# Fitting a nanobody to an L7Ae-family protein

The surface this nanobody comes to cover combines parts of the target's helices, short pieces of strand and a loop near its C-terminus. The target is a ribosomal L7Ae/L30e/S12e/Gadd45 family protein from Tepidibacter, or possibly one domain of it.

Target sequence: MDLQSLRNEKKVIGTKQAIRALKENKAKVVFIAQDAEKHVTKHVEELSKQNNVDIIYVDFMEELGRSCNIQVGAAIVAVLK

Starting nanobody: QVQLQESGGGLVQAGGSLRLSCAASGTTISNKDLGWYRQAPGKERELVAGIDDDGSTNYADSVKSRFTISRDNAKNTVYLQMNSLKPEDTAVYYCAAAYDLGDGVAYWGQGTQVTVSS

Co-folded model of the target and the binder:
Amino acid sequence: MDLQSLRNEKKVIGTKQAIRALKENKAKVVFIAQDAEKHVTKHVEELSKQNNVDIIYVDFMEELGRSCNIQVGAAIVAVLK
Amino acid sequence: QVQLQESGGGLVQAGGSLRLSCAASGTTISNKDLGWYRQAPGKERELVAGIDDDGSTNYADSVKSRFTISRDNAKNTVYLQMNSLKPEDTAVYYCAAAYDLGDGVAYWGQGTQVTVSS
Repeated sequence: MDLQSLRNEKKVIGTKQAIRALKENKAKVVFIAQDAEKHVTKHVEELSKQNNVDIIYVDFMEELGRSCNIQVGAAIVAVLK
Repeated sequence: QVQLQESGGGLVQAGGSLRLSCAASGTTISNKDLGWYRQAPGKERELVAGIDDDGSTNYADSVKSRFTISRDNAKNTVYLQMNSLKPEDTAVYYCAAAYDLGDGVAYWGQGTQVTVSS
């Protein structure tokens, strides 16, 4: 799955919503912006690996946010099954 | 597009109370974290109170038991009840909305001045 596909996917935006989706086994893949602060994204990385969910890294929060049709940057987006 | 509009600020004597309101337009708050921040002259903006989408709240130690954050999703509005006000509470208070406050604020209000006189 690539960034351009994200526009058409069921998804949640934000670290807490992503963690919730991962814990409920509802996440199919997570996108993480590399310019987000590491303390923000680290737990999602660990949880994704534990749950065998693929991680796709995006260079910038602005780019990830734009792919979700929001006017702000996004640190994490979780695509739902 | 998205706007957060604060109201309820003003001048109050120490020991008094104020209730701040923040009405959102251009987005719904029901799936967002909301917060009140404040900034006194010469100081950094600090989180005073937050309320997440499930209603869980958190407060700065300096305001615990005196301030109460609440949300009314039907009115698209967040509130800050401020009791037992002290001169140290004097600041510009900003409403904030985020997909997750821990990830950073997505939208800021313009701010409302609160001045507590002794």

Residues are numbered sequentially along each chain, with no antibody numbering scheme. Every structure and every effect on binding here is computed, and none is measured. Each mutant is compared with the parent sequence, meaning the best design so far.

## The binder's CDR1 and CDR3 loops

The starting nanobody has no reliable modelled position on the target, so no contacts can be assigned to its residues. True or false: with Asn31Ser in CDR1 and Ala106Leu in CDR3, it is predicted to bind less well? True. Its placement stays uncertain, and this pair alone cannot show which substitution is responsible.

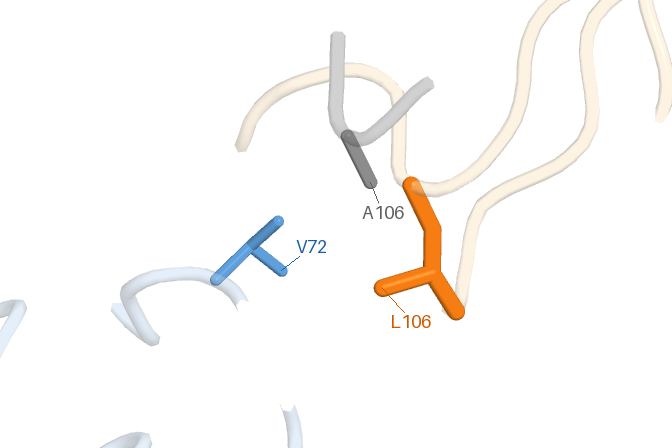
Ala106Leu beside target Val72, with the old side chain gray, the new one orange and target residues blue, as in all the close-ups. These views use one predicted model apiece and draw its polar contacts as dashes; the text follows the consensus of the predictions, so the two can differ.

Tyr99Met replaces a CDR3 aromatic ring, with no known partner so far, by a flexible chain. Is a colleague right to expect poorer binding? Yes, the prediction agrees. There is no dependable complex to explain why, though the ring may matter.

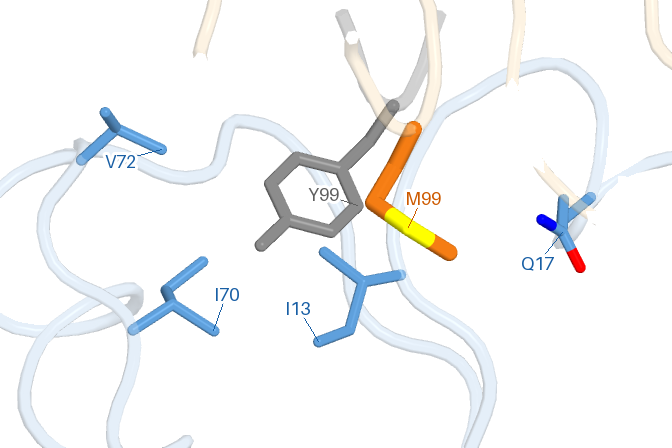
Tyr99Met with target Ile13, Gln17, Ile70 and Val72.

Tyr99Ile and Tyr107Ser together remove two CDR3 rings, neither with established contacts. Is the mutant predicted to be better, worse or equivalent? Worse, and it still has no settled position. Losing aromatic surface could be the cause, but the two effects cannot be separated.

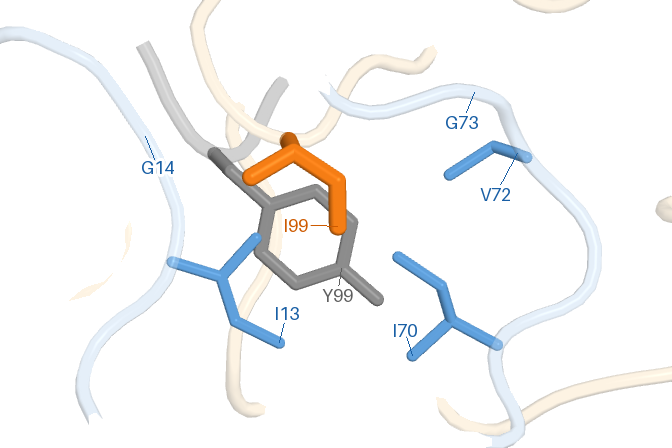
Tyr99Ile with target Ile13, Gly14, Ile70, Val72 and Gly73.

Asp103Asn neutralizes a CDR3 side chain whose partners are likewise unknown. Should you expect it to boost binding? No, expect a decline. The binding mode remains unresolved, but since shape hardly changes, the negative charge may be useful here.

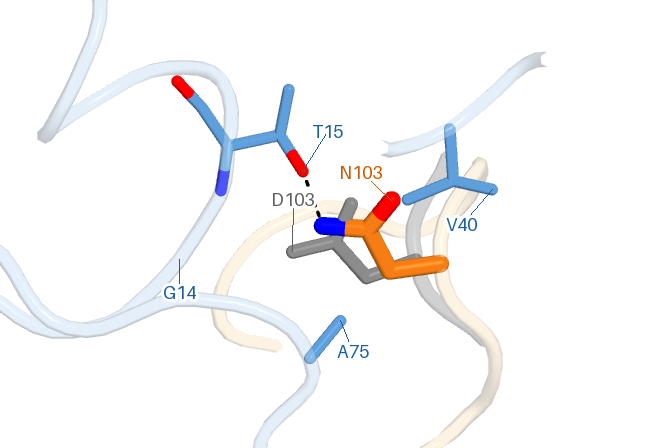
Asp103Asn with target Gly14, Thr15, Val40 and Ala75.

Asn31Ile makes a polar CDR1 residue, as yet without assigned contacts, hydrophobic. Would that leave predicted binding unaffected? Yes, essentially. Neither version docks convincingly, so the tie says little, and the parent sequence is retained.

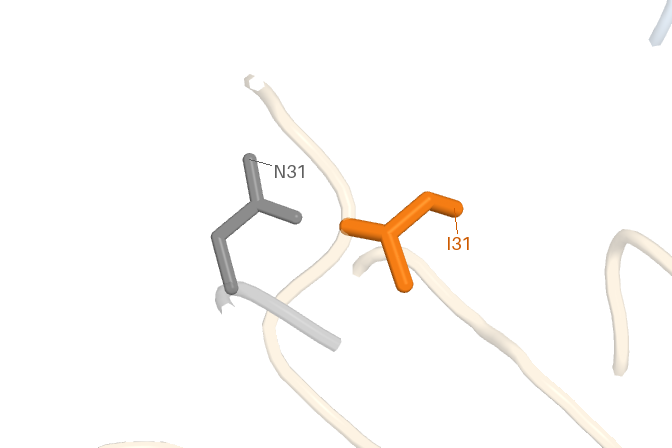
Asn31Ile, with no target residue close enough to draw.

Ala106Leu now comes alone, again with no known contacts for the alanine. Does the nanobody bind more or less avidly in the model? Less avidly, it seems, and still without a clear placement. Leucine is thus unfavorable even without Asn31Ser, perhaps because of its bulk.

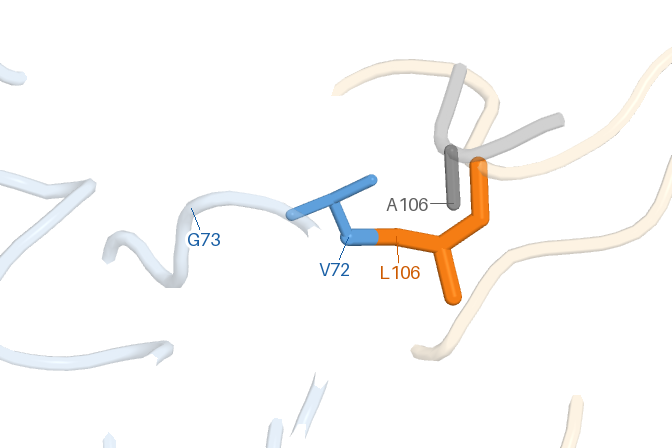
Ala106Leu with target Val72 and Gly73.

Asp100Val and Ala106Phe make two CDR3 residues of unknown role more hydrophobic. True or false: predicted binding falls below that of the parent sequence? True. No trustworthy interface emerges, and either the lost charge or the added bulk could be to blame. The starting sequence remains the parent.

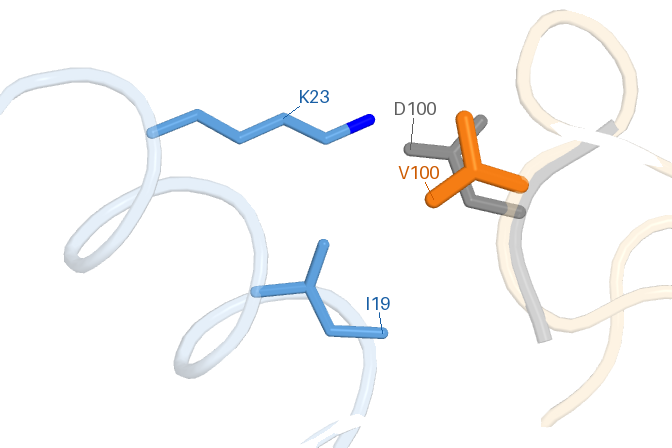
Asp100Val with target Ile19 and Lys23, the old binder laid onto the mutant's pose.

## The target around Thr15, Arg20 and Gly73

Asp54Leu in CDR2 and Asp103Glu in CDR3 replace two aspartates that have no defined partners. Is your colleague right to suspect that this mutant binds more poorly? No, it is predicted to bind more strongly, and it becomes the parent sequence.

The nanobody now takes up a definite position. Its Leu54 lies against target Arg20, whose long side chain offers a nonpolar stretch. Its Glu103 rests on target Thr15 and hydrogen-bonds to both that residue's side chain and its backbone. Glutamate keeps the charge of aspartate while reaching farther, which may suit this spot, but neither substitution can be credited alone.

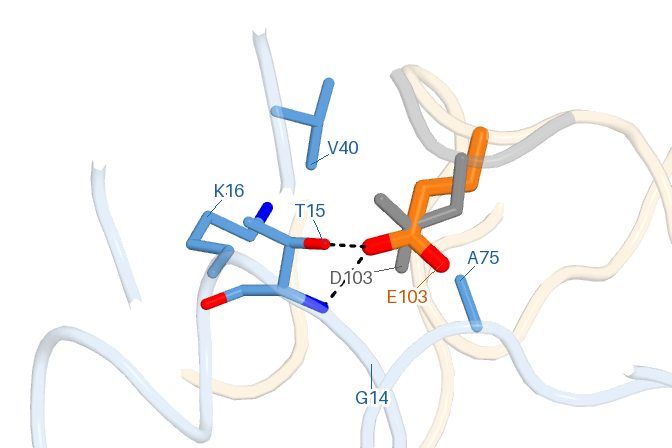
Asp103Glu with target Gly14, Thr15, Lys16, Val40 and Ala75.

Val105Thr puts a hydroxyl on a CDR3 residue that makes no lasting contact with the target. Is the modelled result better, worse or equivalent? Better, and the substitution is carried forward.

Thr105 hydrogen-bonds to the backbone of target Gly73. Binder Glu103 gains packing and a hydrogen bond with the backbone of target Ala75, and binder Tyr107 bonds to the backbone of target Gln71, while binder Ala106 eases away from target Val72. Threonine is about the size of valine, so its hydroxyl probably helps seat CDR3 along the exposed backbone without crowding it.

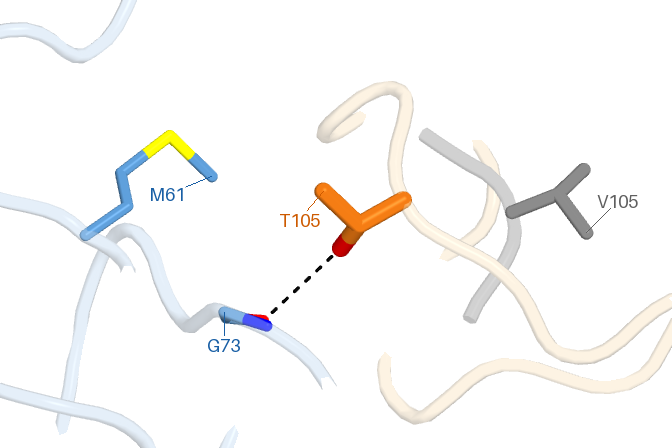
Val105Thr with target Met61 and Gly73, the old binder laid onto the mutant's pose.

## The target's Lys16 helix and Gln71 loop

Asn31Ile returns in this parent sequence, where the backbone of binder Asn31 hydrogen-bonds to target Gln17. Should you expect a boost? No, expect a steep decline, with the modelled complex no longer well defined.

Isoleucine has the same backbone groups, so that bond does not directly explain the loss. Its branched side chain may disturb the shape of CDR1. The earlier tie probably reflects a parent with no settled interface to lose.

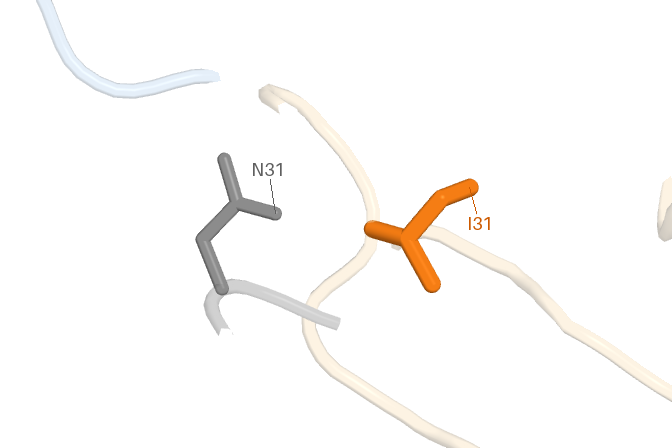
Asn31Ile, the mutant laid onto the parent's pose, with no target residue close enough to draw.

Tyr107Met alters a binder residue that lies against target Gln71 and Val72 and hydrogen-bonds to the Gln71 backbone. Would binding be unaffected? No, it is predicted to drop sharply. Methionine keeps the contact with Val72 but loses hold of Gln71. Hydrophobicity alone seems insufficient where tyrosine offers both a broad ring and a hydroxyl.

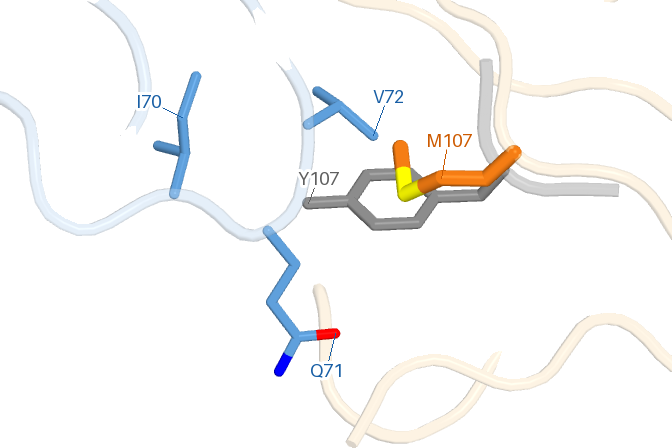
Tyr107Met with target Ile70, Gln71 and Val72.

Asp33Asn and Leu54Gln change the binder's salt-bridge partner for target Lys16 and the side chain resting on target Arg20. Is the modelled binding more or less avid? Far less avid, and the nanobody's position becomes uncertain. Asparagine cannot form a salt bridge and glutamine is more polar than leucine, so either or both could loosen the grip on this helix.

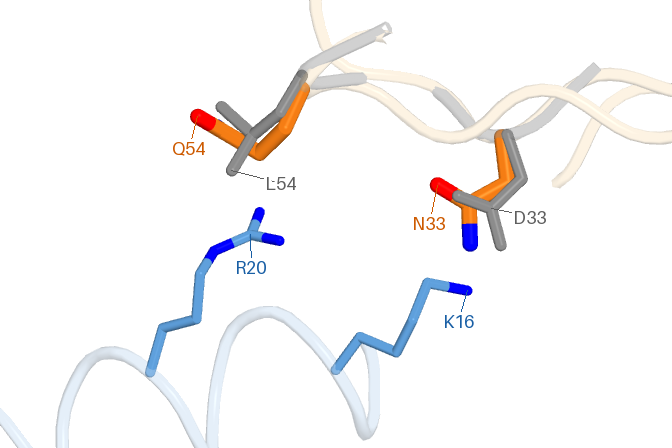
Asp33Asn and Leu54Gln with target Lys16 and Arg20, the mutant laid onto the parent's pose.

Ala106Met lengthens a binder side chain that only grazes target Val72. True or false: the mutant is predicted to bind less well than its parent? True, and by a wide margin.

Methionine still only grazes Val72. Binder Glu103 picks up contact with target Val40 but loses its bond to Ala75, Tyr107 loses its bond to Gln71, and Leu54 leaves Arg20. Extra bulk seems to shift the whole nanobody, which fits the poorer predictions for the leucine and phenylalanine mutants at this position.

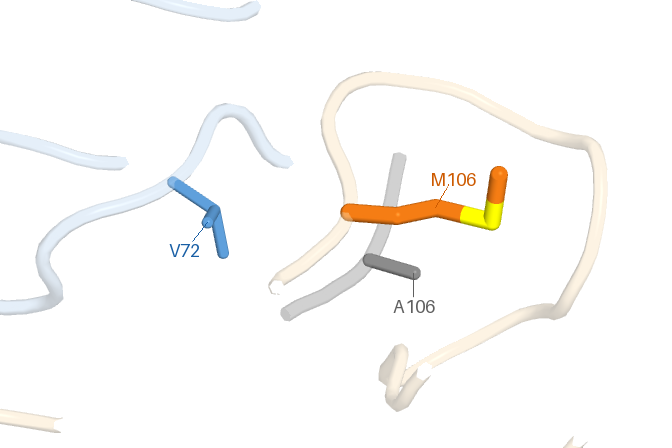
Ala106Met with target Val72.

## CDR2 and the middle of CDR3

Asp53Glu extends a CDR2 residue that forms a salt bridge with target Arg20. Is a colleague right to predict weaker binding? Yes, the calculation agrees, and the parent sequence stays.

Glu53 keeps the salt bridge and adds packing and a hydrogen bond with target Gln17, so the contacts do not explain the decline. The longer side chain may be harder to hold in place.

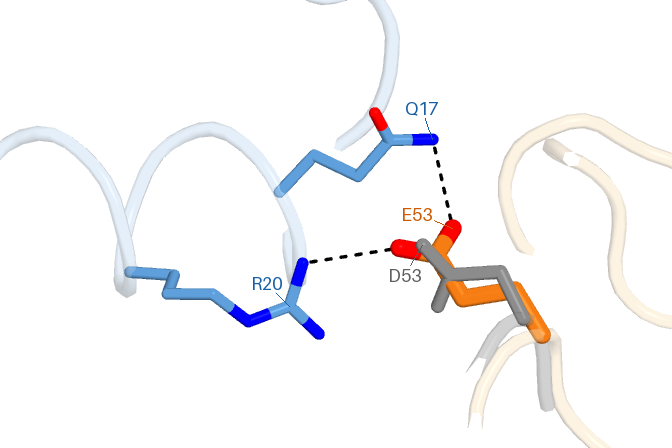
Asp53Glu with target Gln17 and Arg20.

Ser56Asp in CDR2 and Leu101Phe in CDR3 change two residues with no persistent target contact. Is the mutant computed to be better, worse or equivalent? Better, and both substitutions are kept.

Neither new residue touches the target steadily. Added negative charge might suit the basic Lys16 and Arg20 helix, or phenylalanine might steady CDR3, but these are guesses and the effects are not separated.

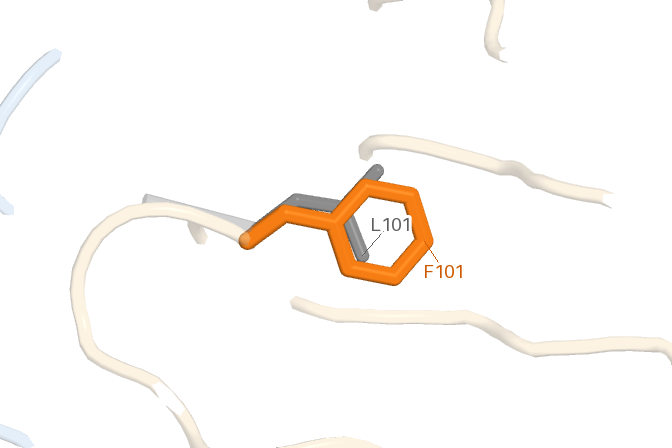
Leu101Phe, with no target residue close enough to draw.

Gly102Ala adds a methyl group to a CDR3 residue that just brushes target Val40. Should you expect stronger binding? Yes, a boost is predicted, and the substitution is kept. Alanine touches Val40 just as lightly, so contacts offer no explanation. It may restrict the loop's flexibility and favor the bound shape.

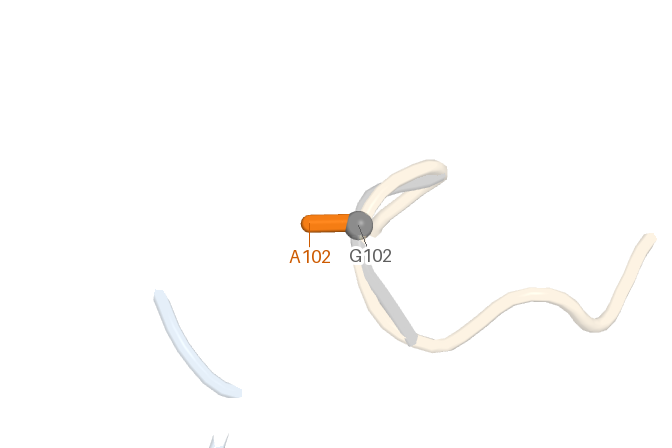
Gly102Ala, with no target residue close enough to draw.

## The whole interface

The best design carries Asp54Leu, Ser56Asp, Leu101Phe, Gly102Ala, Asp103Glu and Val105Thr. It is predicted to bind far better than the starting nanobody, through a confidently modelled interface.

Final nanobody: QVQLQESGGGLVQAGGSLRLSCAASGTTISNKDLGWYRQAPGKERELVAGIDDLGDTNYADSVKSRFTISRDNAKNTVYLQMNSLKPEDTAVYYCAAAYDFAEGTAYWGQGTQVTVSS

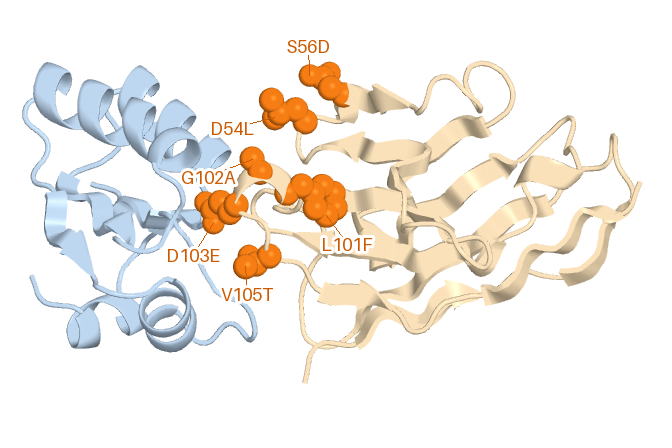
The whole final complex, with the target pale blue, the binder pale orange and side chains that differ from the start shown as orange spheres.

Along the target's basic helix, the predictions favor short acidic side chains, with binder Asp33 paired to Lys16 and Asp53 to Arg20, and nonpolar Leu54 also resting on Arg20. Binder Asp100 lies against Lys16 and bonds to its backbone, while the backbone of Asn31 meets target Gln17.

For the target's exposed backbone, they favor hydrogen-bonding side chains of suitable reach: binder Glu103 for Thr15 and Ala75, and Thr105 for Gly73. Tyrosines suit the more hydrophobic patch, with binder Tyr99 covering target Ile13, Ile70 and Val72, and Tyr107 holding Gln71 and Val72. The nanobody's framework residues Gln1 and Val2 also engage Gln71.

The predictions favor alanine over glycine at binder position 102. They argue against bulk at 106, isoleucine at 31, a longer acid at 53, replacing either tyrosine, and giving up the charge at 33 together with the leucine at 54.